Interviewer: The target is a helix-turn-helix protein from Thermodesulfobium, possibly just one domain of it: MTNEFGKFLKEARIQKGINQRRLALLSGIDPGYVNKLESGKMPPPSPKVLKNIASVLGIDELDLYLRAGYITDDLTKKFSEEPEFSMMFYALKVLSKEEQKSILDFVKFKLENWEKADKSKN

The starting antibody Fv, numbered sequentially along each chain, is: VH: EVQLQQSGPELVQPGASVKISCKTSGYTDDDYDMHWVKQSHGKSLEWIGGIFDGPDDISYKQSFKDKATLTVDKSSSTAYMELNSLTSEDSAVYYCATNNFDYWGQGTLVTVSA VL: DILLTQSPAILSVSPGERVSFSCRASQSVSISLHWFQQRINGSPRLLIEYGSTLQSGIPSRFSGSGSGTDFTLTINSVESEDIADYYCQQTRLEPYTFGSGTKLEIK

Co-folded model of the target and the binder:
């Protein structure tokens, strides 16, 4: 898990043609943290940091969230605060990675449409 | 096992220059940053600057921009810091450190005599 | 520049006591705060990185907590080998900065 995320991150950064310090500066983190992420010596960062990294590297943020494992693990905490979603979250946890990605792609599509209609999204 | 070996102590006259070396061994990763830190007697640590992985990516604290010059010789795995125009204010122990400051050299004492 | 204020300047304790070191940043450093030990005549030694991550080879009696502006280093049960100066450092923004240090003494 962590090694797969770190390898993907490193490959994407190298393909973009930037070093660890440049990725860190553009993503709002420090270069040592990027080094630790790529080598699998730190867990994947927060969703906000992942969004910034995805933007800098020009990659799909939902795909990056999925590779970081945050979609499934972070949803447990969210559903404990909103119990009406607990069955949906349980279903996502037991589904295959492909099924999870399909559901999350649909959610992203809906969120993108909502953001286009909402003036506060600047 | 990673080790950073710094050059020995320097006793120099005001106005002179000194070049401190920091040789890295045991590091299997080609991608590492090198930082330099000043510690004056009885005082805290002060970051001087760093050489980051990648061509010519060097950053200095503003107060050291005209005082220190950082270089690296990749073929010998040796980083250098040159301090110019030395004054008594530059008397300190100078350290090199890698990446997230996880490995440090033993320190190099620089003494600027009157 | 981000100022790191360490308190107290000196901690005097008996062996086996629990001690805490405080580091306060002048602005948020997120999780990019690290703790170092420096024994007399020694180089700094990384204890805790990124607020709470214990470095390999460091005894489990050391722990770190906090984020943003307020950080704490804790030693559960002080041992005589822990006599040293302790520094915090932030790497959120260049120039990287260190606190002024806290000296741990045995009384």

Designer: All structures and binding effects here are model predictions, and experiments might show something different.

Interviewer: Does the heavy Asp29Glu variant enhance predicted binding to the target?

Designer: No, predicted binding is essentially unaltered, so the starting design remains the running best. Heavy Asp29, in CDR-H1, has no steady target contact. The longer glutamate reaches target Asn35 with a hydrogen bond, which apparently adds little.

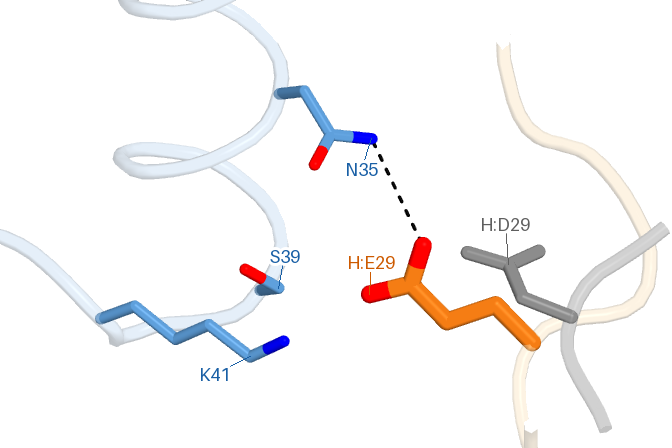
Heavy Asp29Glu with target Asn35, Ser39 and Lys41, showing the old side chain in gray, the new in orange and the target residues in blue. Throughout, dashed lines are the polar contacts of just the one model drawn; only those that persist from model to model count as bonds in the text.

Interviewer: Is heavy Phe52Leu deleterious to predicted binding?

Designer: Yes, it is predicted to be deleterious. Heavy Phe52, in CDR-H2, rests against target Arg21. Leucine keeps that contact and adds target Pro31, while heavy Asp29 gains a salt bridge to target Lys41. However, heavy Asp53 loses its backbone hydrogen bond to target Asn19. A flat aromatic ring may suit the arginine better than a branched side chain does.

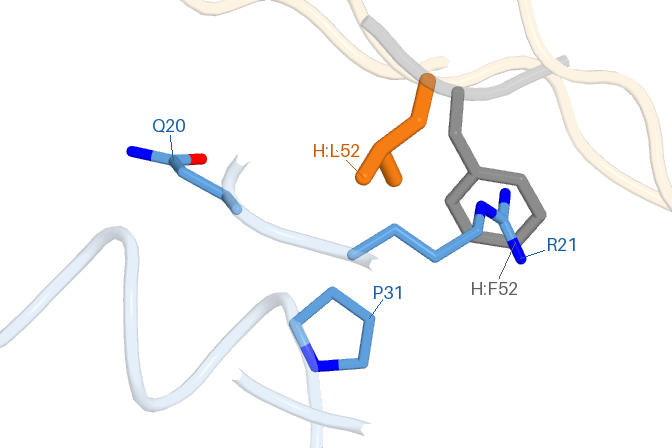
Heavy Phe52Leu with target Gln20, Arg21 and Pro31.

Interviewer: Does heavy Asp57Tyr give better predicted affinity than the running best has?

Designer: No, far poorer predicted affinity. Heavy Asp57, also in CDR-H2, hydrogen-bonds to target Asn19 and lies against target Arg21 in a salt bridge. With tyrosine, the model cannot place the antibody reliably. Losing the negative charge and adding bulk could both contribute.

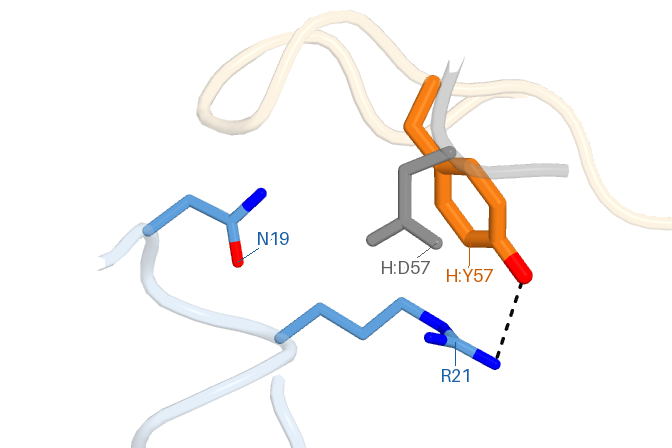
Heavy Asp57Tyr with target Asn19 and Arg21.

Interviewer: How does heavy Phe52Met/light Tyr50Asp/light Arg92Gln compare with the running best?

Designer: It falls far short in predicted affinity, with no dependable binding arrangement. Light Tyr50, in CDR-L2, normally sits against target Asp30, Tyr33 and Met42, hydrogen-bonding to Asp30 and the Tyr33 backbone. Aspartate would put like charges together there. But this candidate also removes the heavy Phe52 ring and replaces light Arg92, which bonds to the target Gly28 backbone, so no single mutation can be blamed.

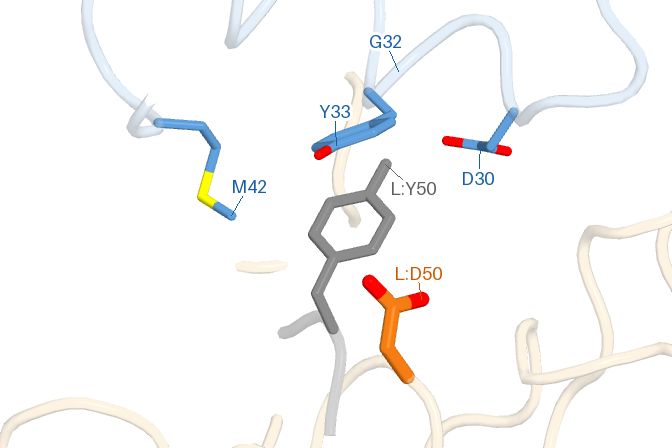
Light Tyr50Asp with target Asp30, Gly32, Tyr33 and Met42.

Interviewer: In your view, does light Glu49Asp push affinity up or down?

Designer: Up, by prediction, and this becomes the running best. This framework residue, just before CDR-L2, forms a salt bridge with target Lys36. Aspartate keeps the bridge and also nestles against the lysine, as light Tyr50 now does, although light Thr91 loses its packing against target Asp30. The shorter acid seems to allow a closer fit around Lys36.

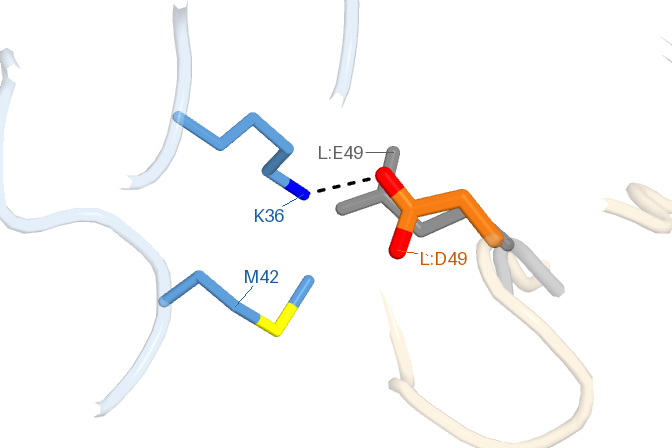
Light Glu49Asp with target Lys36 and Met42.

Interviewer: Predict the direction in which heavy Phe52Val/light Asp49Ser/light Tyr50Phe shifts affinity.

Designer: Sharply downward in the prediction, and the docking becomes uncertain. Valine removes the ring beside target Arg21, serine removes the charge facing target Lys36, and phenylalanine lacks the hydroxyl that lets tyrosine's side chain hydrogen-bond. Any of these could matter.

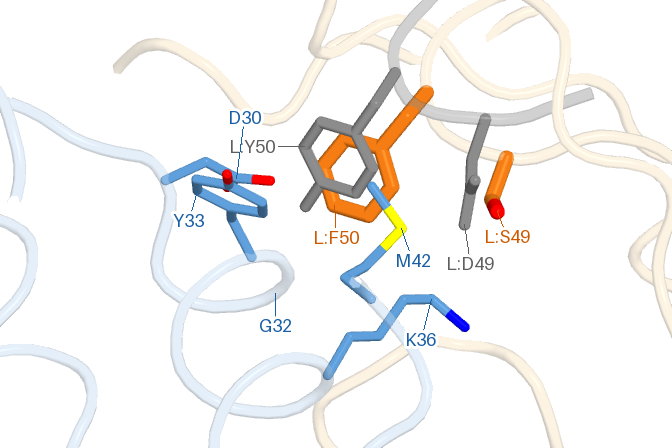
Light Tyr50Phe/Asp49Ser with target Asp30, Gly32, Tyr33, Lys36 and Met42.

Interviewer: Does heavy Phe52Asn/heavy Asp57Leu/light Thr91Gln enhance predicted binding?

Designer: No, it greatly reduces predicted binding, and no trustworthy complex emerges. Target Arg21 loses both an aromatic neighbor and an acidic partner. Meanwhile light Thr91, which hydrogen-bonds to target Asp30 from CDR-L3, gives way to a longer side chain. Their separate costs are unknown.

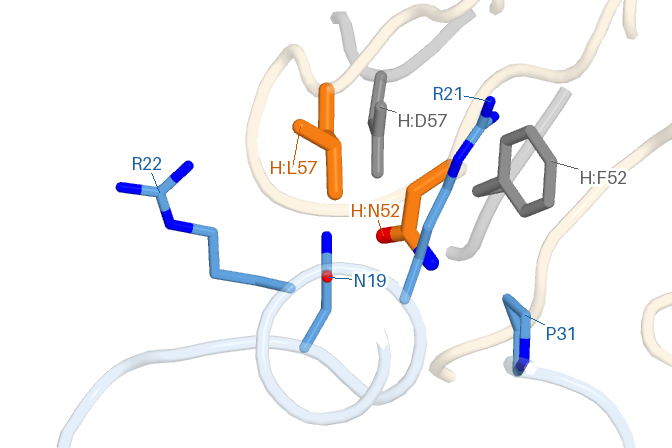
Heavy Asp57Leu/Phe52Asn with target Asn19, Arg21, Arg22 and Pro31.

Interviewer: Is heavy Asp31Asn deleterious to predicted binding?

Designer: No, it is predicted to be advantageous, and it joins light Asp49 in the running best. Heavy Asp31, in CDR-H1, forms a salt bridge with target Lys10. Asparagine instead settles against target Gln20 and hydrogen-bonds to it, while heavy Asp29 and Asn100 gain hydrogen bonds to target Asn35. An amide can both donate and accept such bonds, and it may also ease repulsion in this very acidic loop.

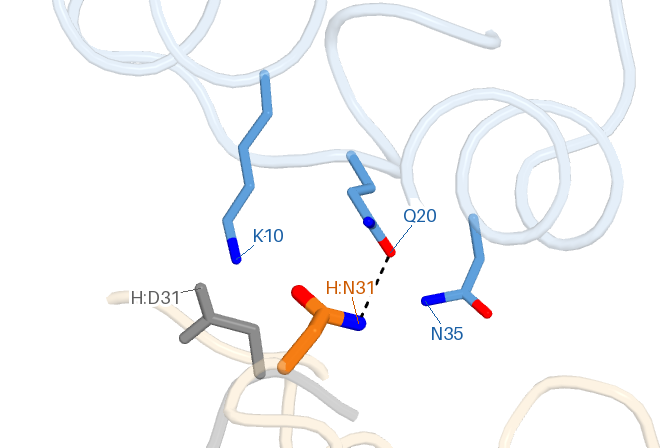
Heavy Asp31Asn with target Lys10, Gln20 and Asn35.

Interviewer: Does heavy Phe52Gly give better predicted affinity than the running best has?

Designer: No, much poorer predicted affinity. Glycine hardly reaches target Arg21. Heavy Ser59 gains a hydrogen bond to that arginine and light Thr91 regains packing against target Asp30, but two hydrogen bonds go: heavy Asp53 to target Asn19, and light Ser32 to target Asp30. The ring probably supports the surrounding fit as well as covering Arg21.

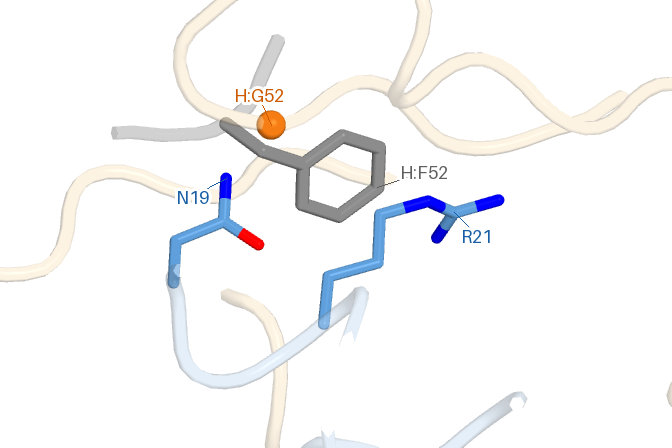
Heavy Phe52Gly with target Asn19 and Arg21.

Interviewer: How does heavy Asp30Ala/light Asp49Asn/light Thr91Pro compare with the running best?

Designer: It falls well short in predicted affinity. Alanine gives up the salt bridge from heavy Asp30 to target Lys10, asparagine only grazes target Lys36, and proline lies against target Asp30 without threonine's hydrogen bond. Gains elsewhere, including a bridge from heavy Asp102 to target Lys36, evidently do not compensate. The loss cannot be assigned to one mutation.

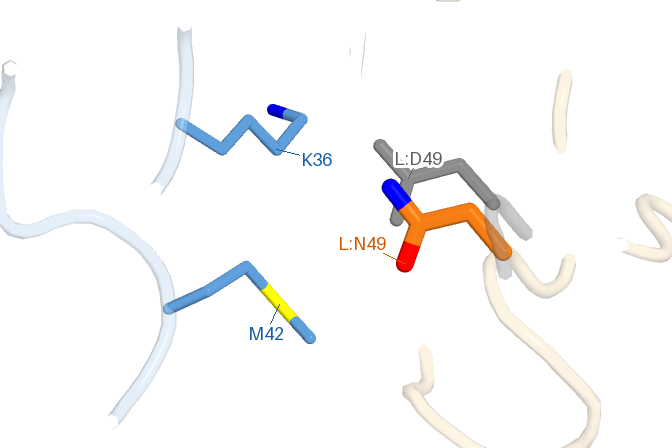
Light Asp49Asn with target Lys36 and Met42.

Interviewer: Would you say heavy Gly54Asp pushes affinity up or down?

Designer: Neither direction, the prediction suggests, so it is not kept. This CDR-H2 glycine has no steady target contact. Aspartate just brushes target Asn19, while heavy Asp53 loses its backbone bond to that residue. The position seems to tolerate a side chain without benefiting from it.

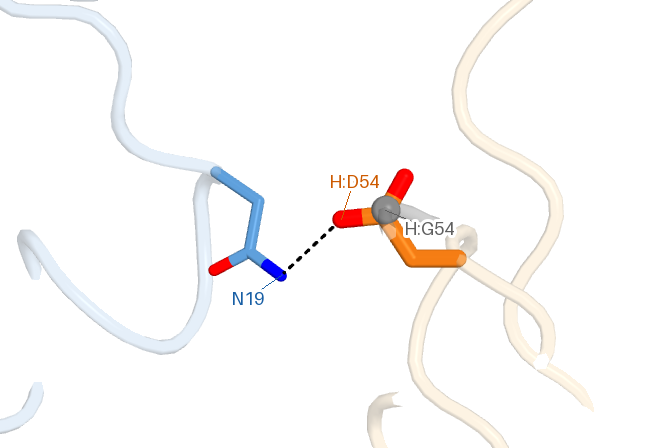
Heavy Gly54Asp with target Asn19.

Interviewer: Predict the direction in which light Thr53Ser shifts affinity.

Designer: Neither direction; predicted affinity is about unchanged, and threonine stays. Both residues make only glancing contact with target Met42 from CDR-L2, so removing a methyl group probably sacrifices little.

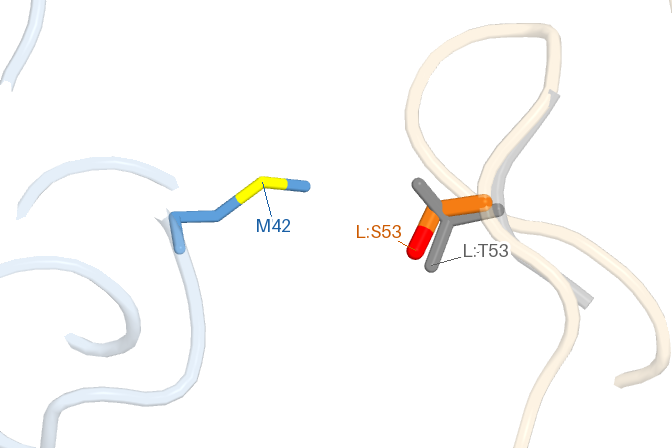
Light Thr53Ser with target Met42.

Interviewer: Does heavy Asp53Gly/heavy Ser59Arg/light Thr91Asp enhance predicted binding?

Designer: No, predicted binding drops steeply, with no reliable placement on the target. Heavy Ser59 lies near target Arg21 and light Thr91 bonds to target Asp30, so both replacements could bring like charges together. Glycine might also loosen the backbone where heavy Asp53 bonds to target Asn19. These explanations remain untested individually.

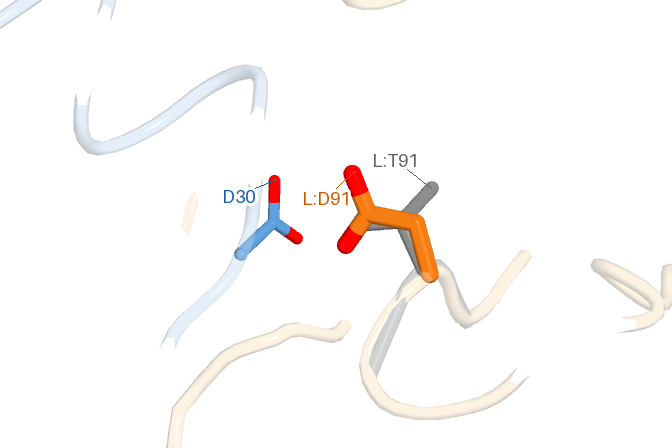
Light Thr91Asp with target Asp30, with the variant laid onto the earlier design's pose.

Interviewer: Is light Tyr50Val deleterious to predicted binding?

Designer: Yes, it is predicted to be severely deleterious, leaving the complex poorly defined. Tyrosine spans target Asp30, Tyr33, Lys36 and Met42, combining broad packing with hydrogen bonds. Valine has neither the reach nor the hydroxyl. Since it is the only mutation, this candidate shows how much the prediction depends on that tyrosine.

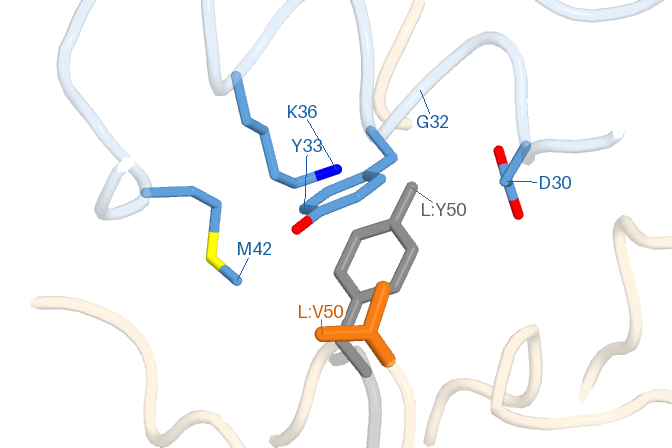
Light Tyr50Val with target Asp30, Gly32, Tyr33, Lys36 and Met42.

Interviewer: Does light Glu94Gln give better predicted affinity than the running best has?

Designer: No, far poorer predicted affinity. Light Glu94, in CDR-L3, forms a salt bridge with target Arg21, whereas glutamine scarcely meets it. Heavy Asp57 gains packing against the arginine, and light Tyr50 loses its packing against target Lys36. Glutamine is nearly the same shape as glutamate, which points to the charge as what matters.

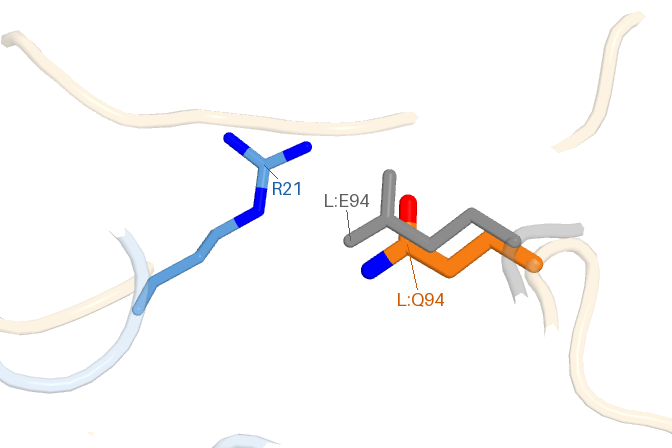
Light Glu94Gln with target Arg21.

Interviewer: How does light Arg92His compare with the running best?

Designer: It matches it closely in predicted affinity, and arginine is retained. Light Arg92 hydrogen-bonds from CDR-L3 to the backbone of target Gly28, while histidine makes no lasting contact. That bond therefore looks dispensable.

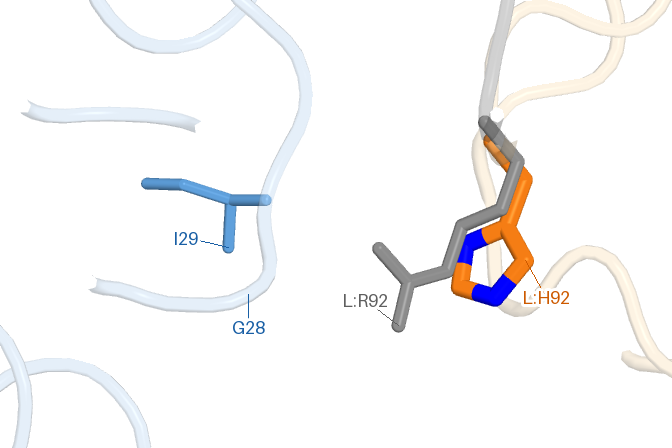
Light Arg92His with target Gly28 and Ile29.

Interviewer: Do you expect heavy Gly54Asp/heavy Asn99Thr/light Thr53Met to push affinity up or down?

Designer: Up, in the prediction, making this the running best. In CDR-H3, heavy Asn99 only skims target Gln20 and Asn35, whereas threonine sits against Asn35. Light Met53 makes real contact with target Met42, plausibly because it is longer and hydrophobic. Heavy Asp54 again only brushes target Asn19, and the backbone bond to Asn19 passes from heavy Asp53 to Phe52. Heavy Phe52 also gains packing with target Pro31, and heavy Asn100 with target Gly32. Heavy Gly54Asp alone is neutral, so the other two are likelier contributors, but neither is isolated.

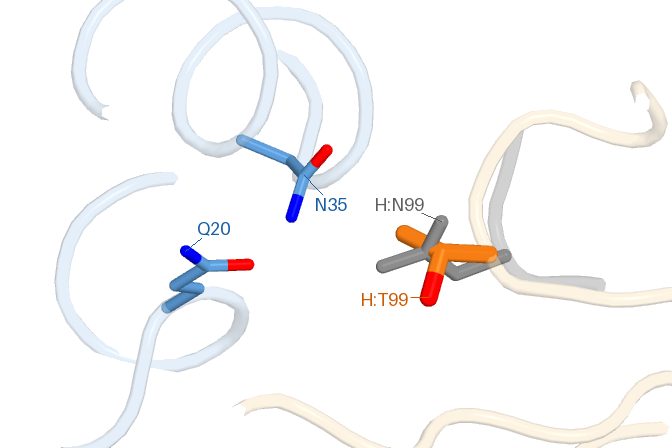
Heavy Asn99Thr with target Gln20 and Asn35.

Interviewer: Which design is best overall?

Designer: That one, which carries heavy Asp31Asn/Gly54Asp/Asn99Thr and light Glu49Asp/Thr53Met. It is predicted to bind far better than the starting design, with a confidently modelled interface.

Its sequence is: VH: EVQLQQSGPELVQPGASVKISCKTSGYTDDNYDMHWVKQSHGKSLEWIGGIFDDPDDISYKQSFKDKATLTVDKSSSTAYMELNSLTSEDSAVYYCATTNFDYWGQGTLVTVSA VL: DILLTQSPAILSVSPGERVSFSCRASQSVSISLHWFQQRINGSPRLLIDYGSMLQSGIPSRFSGSGSGTDFTLTINSVESEDIADYYCQQTRLEPYTFGSGTKLEIK

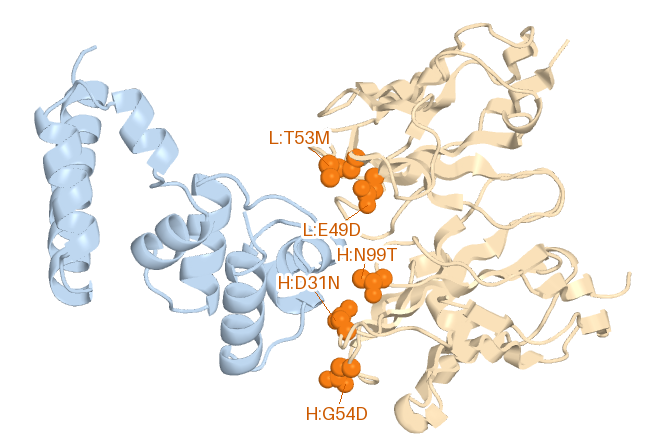
The whole final complex, with the target in pale blue, the binder in pale orange and side chains that differ from the start as orange spheres.

Interviewer: What does this target want from a binder?

Designer: The predictions favor an aromatic ring and two acids around target Arg21: heavy Phe52, heavy Asp57 and light Glu94. They favor tyrosine at light 50, covering target Asp30, Tyr33, Lys36 and Met42, with a short acid at light 49 for Lys36. Small hydroxyl side chains at light 32 and 91 bond to target Asp30, though neither is tested alone.

Along the target helices, they favor a neutral amide at heavy 31 for Gln20, while heavy Asp30 pairs with Lys10 and heavy Asn100 meets Gly32 and Asn35. Threonine at heavy 99 and methionine at light 53 are favored as part of a combination. Heavy 29, heavy 54 and light 92 appear more forgiving.

The predictions argue against replacing heavy Phe52 or light Tyr50 with smaller, nonaromatic residues, and against removing either acid from target Arg21. Placing like charges beside target Arg21 or Asp30 also looks unfavorable, although that evidence comes only from combined mutations.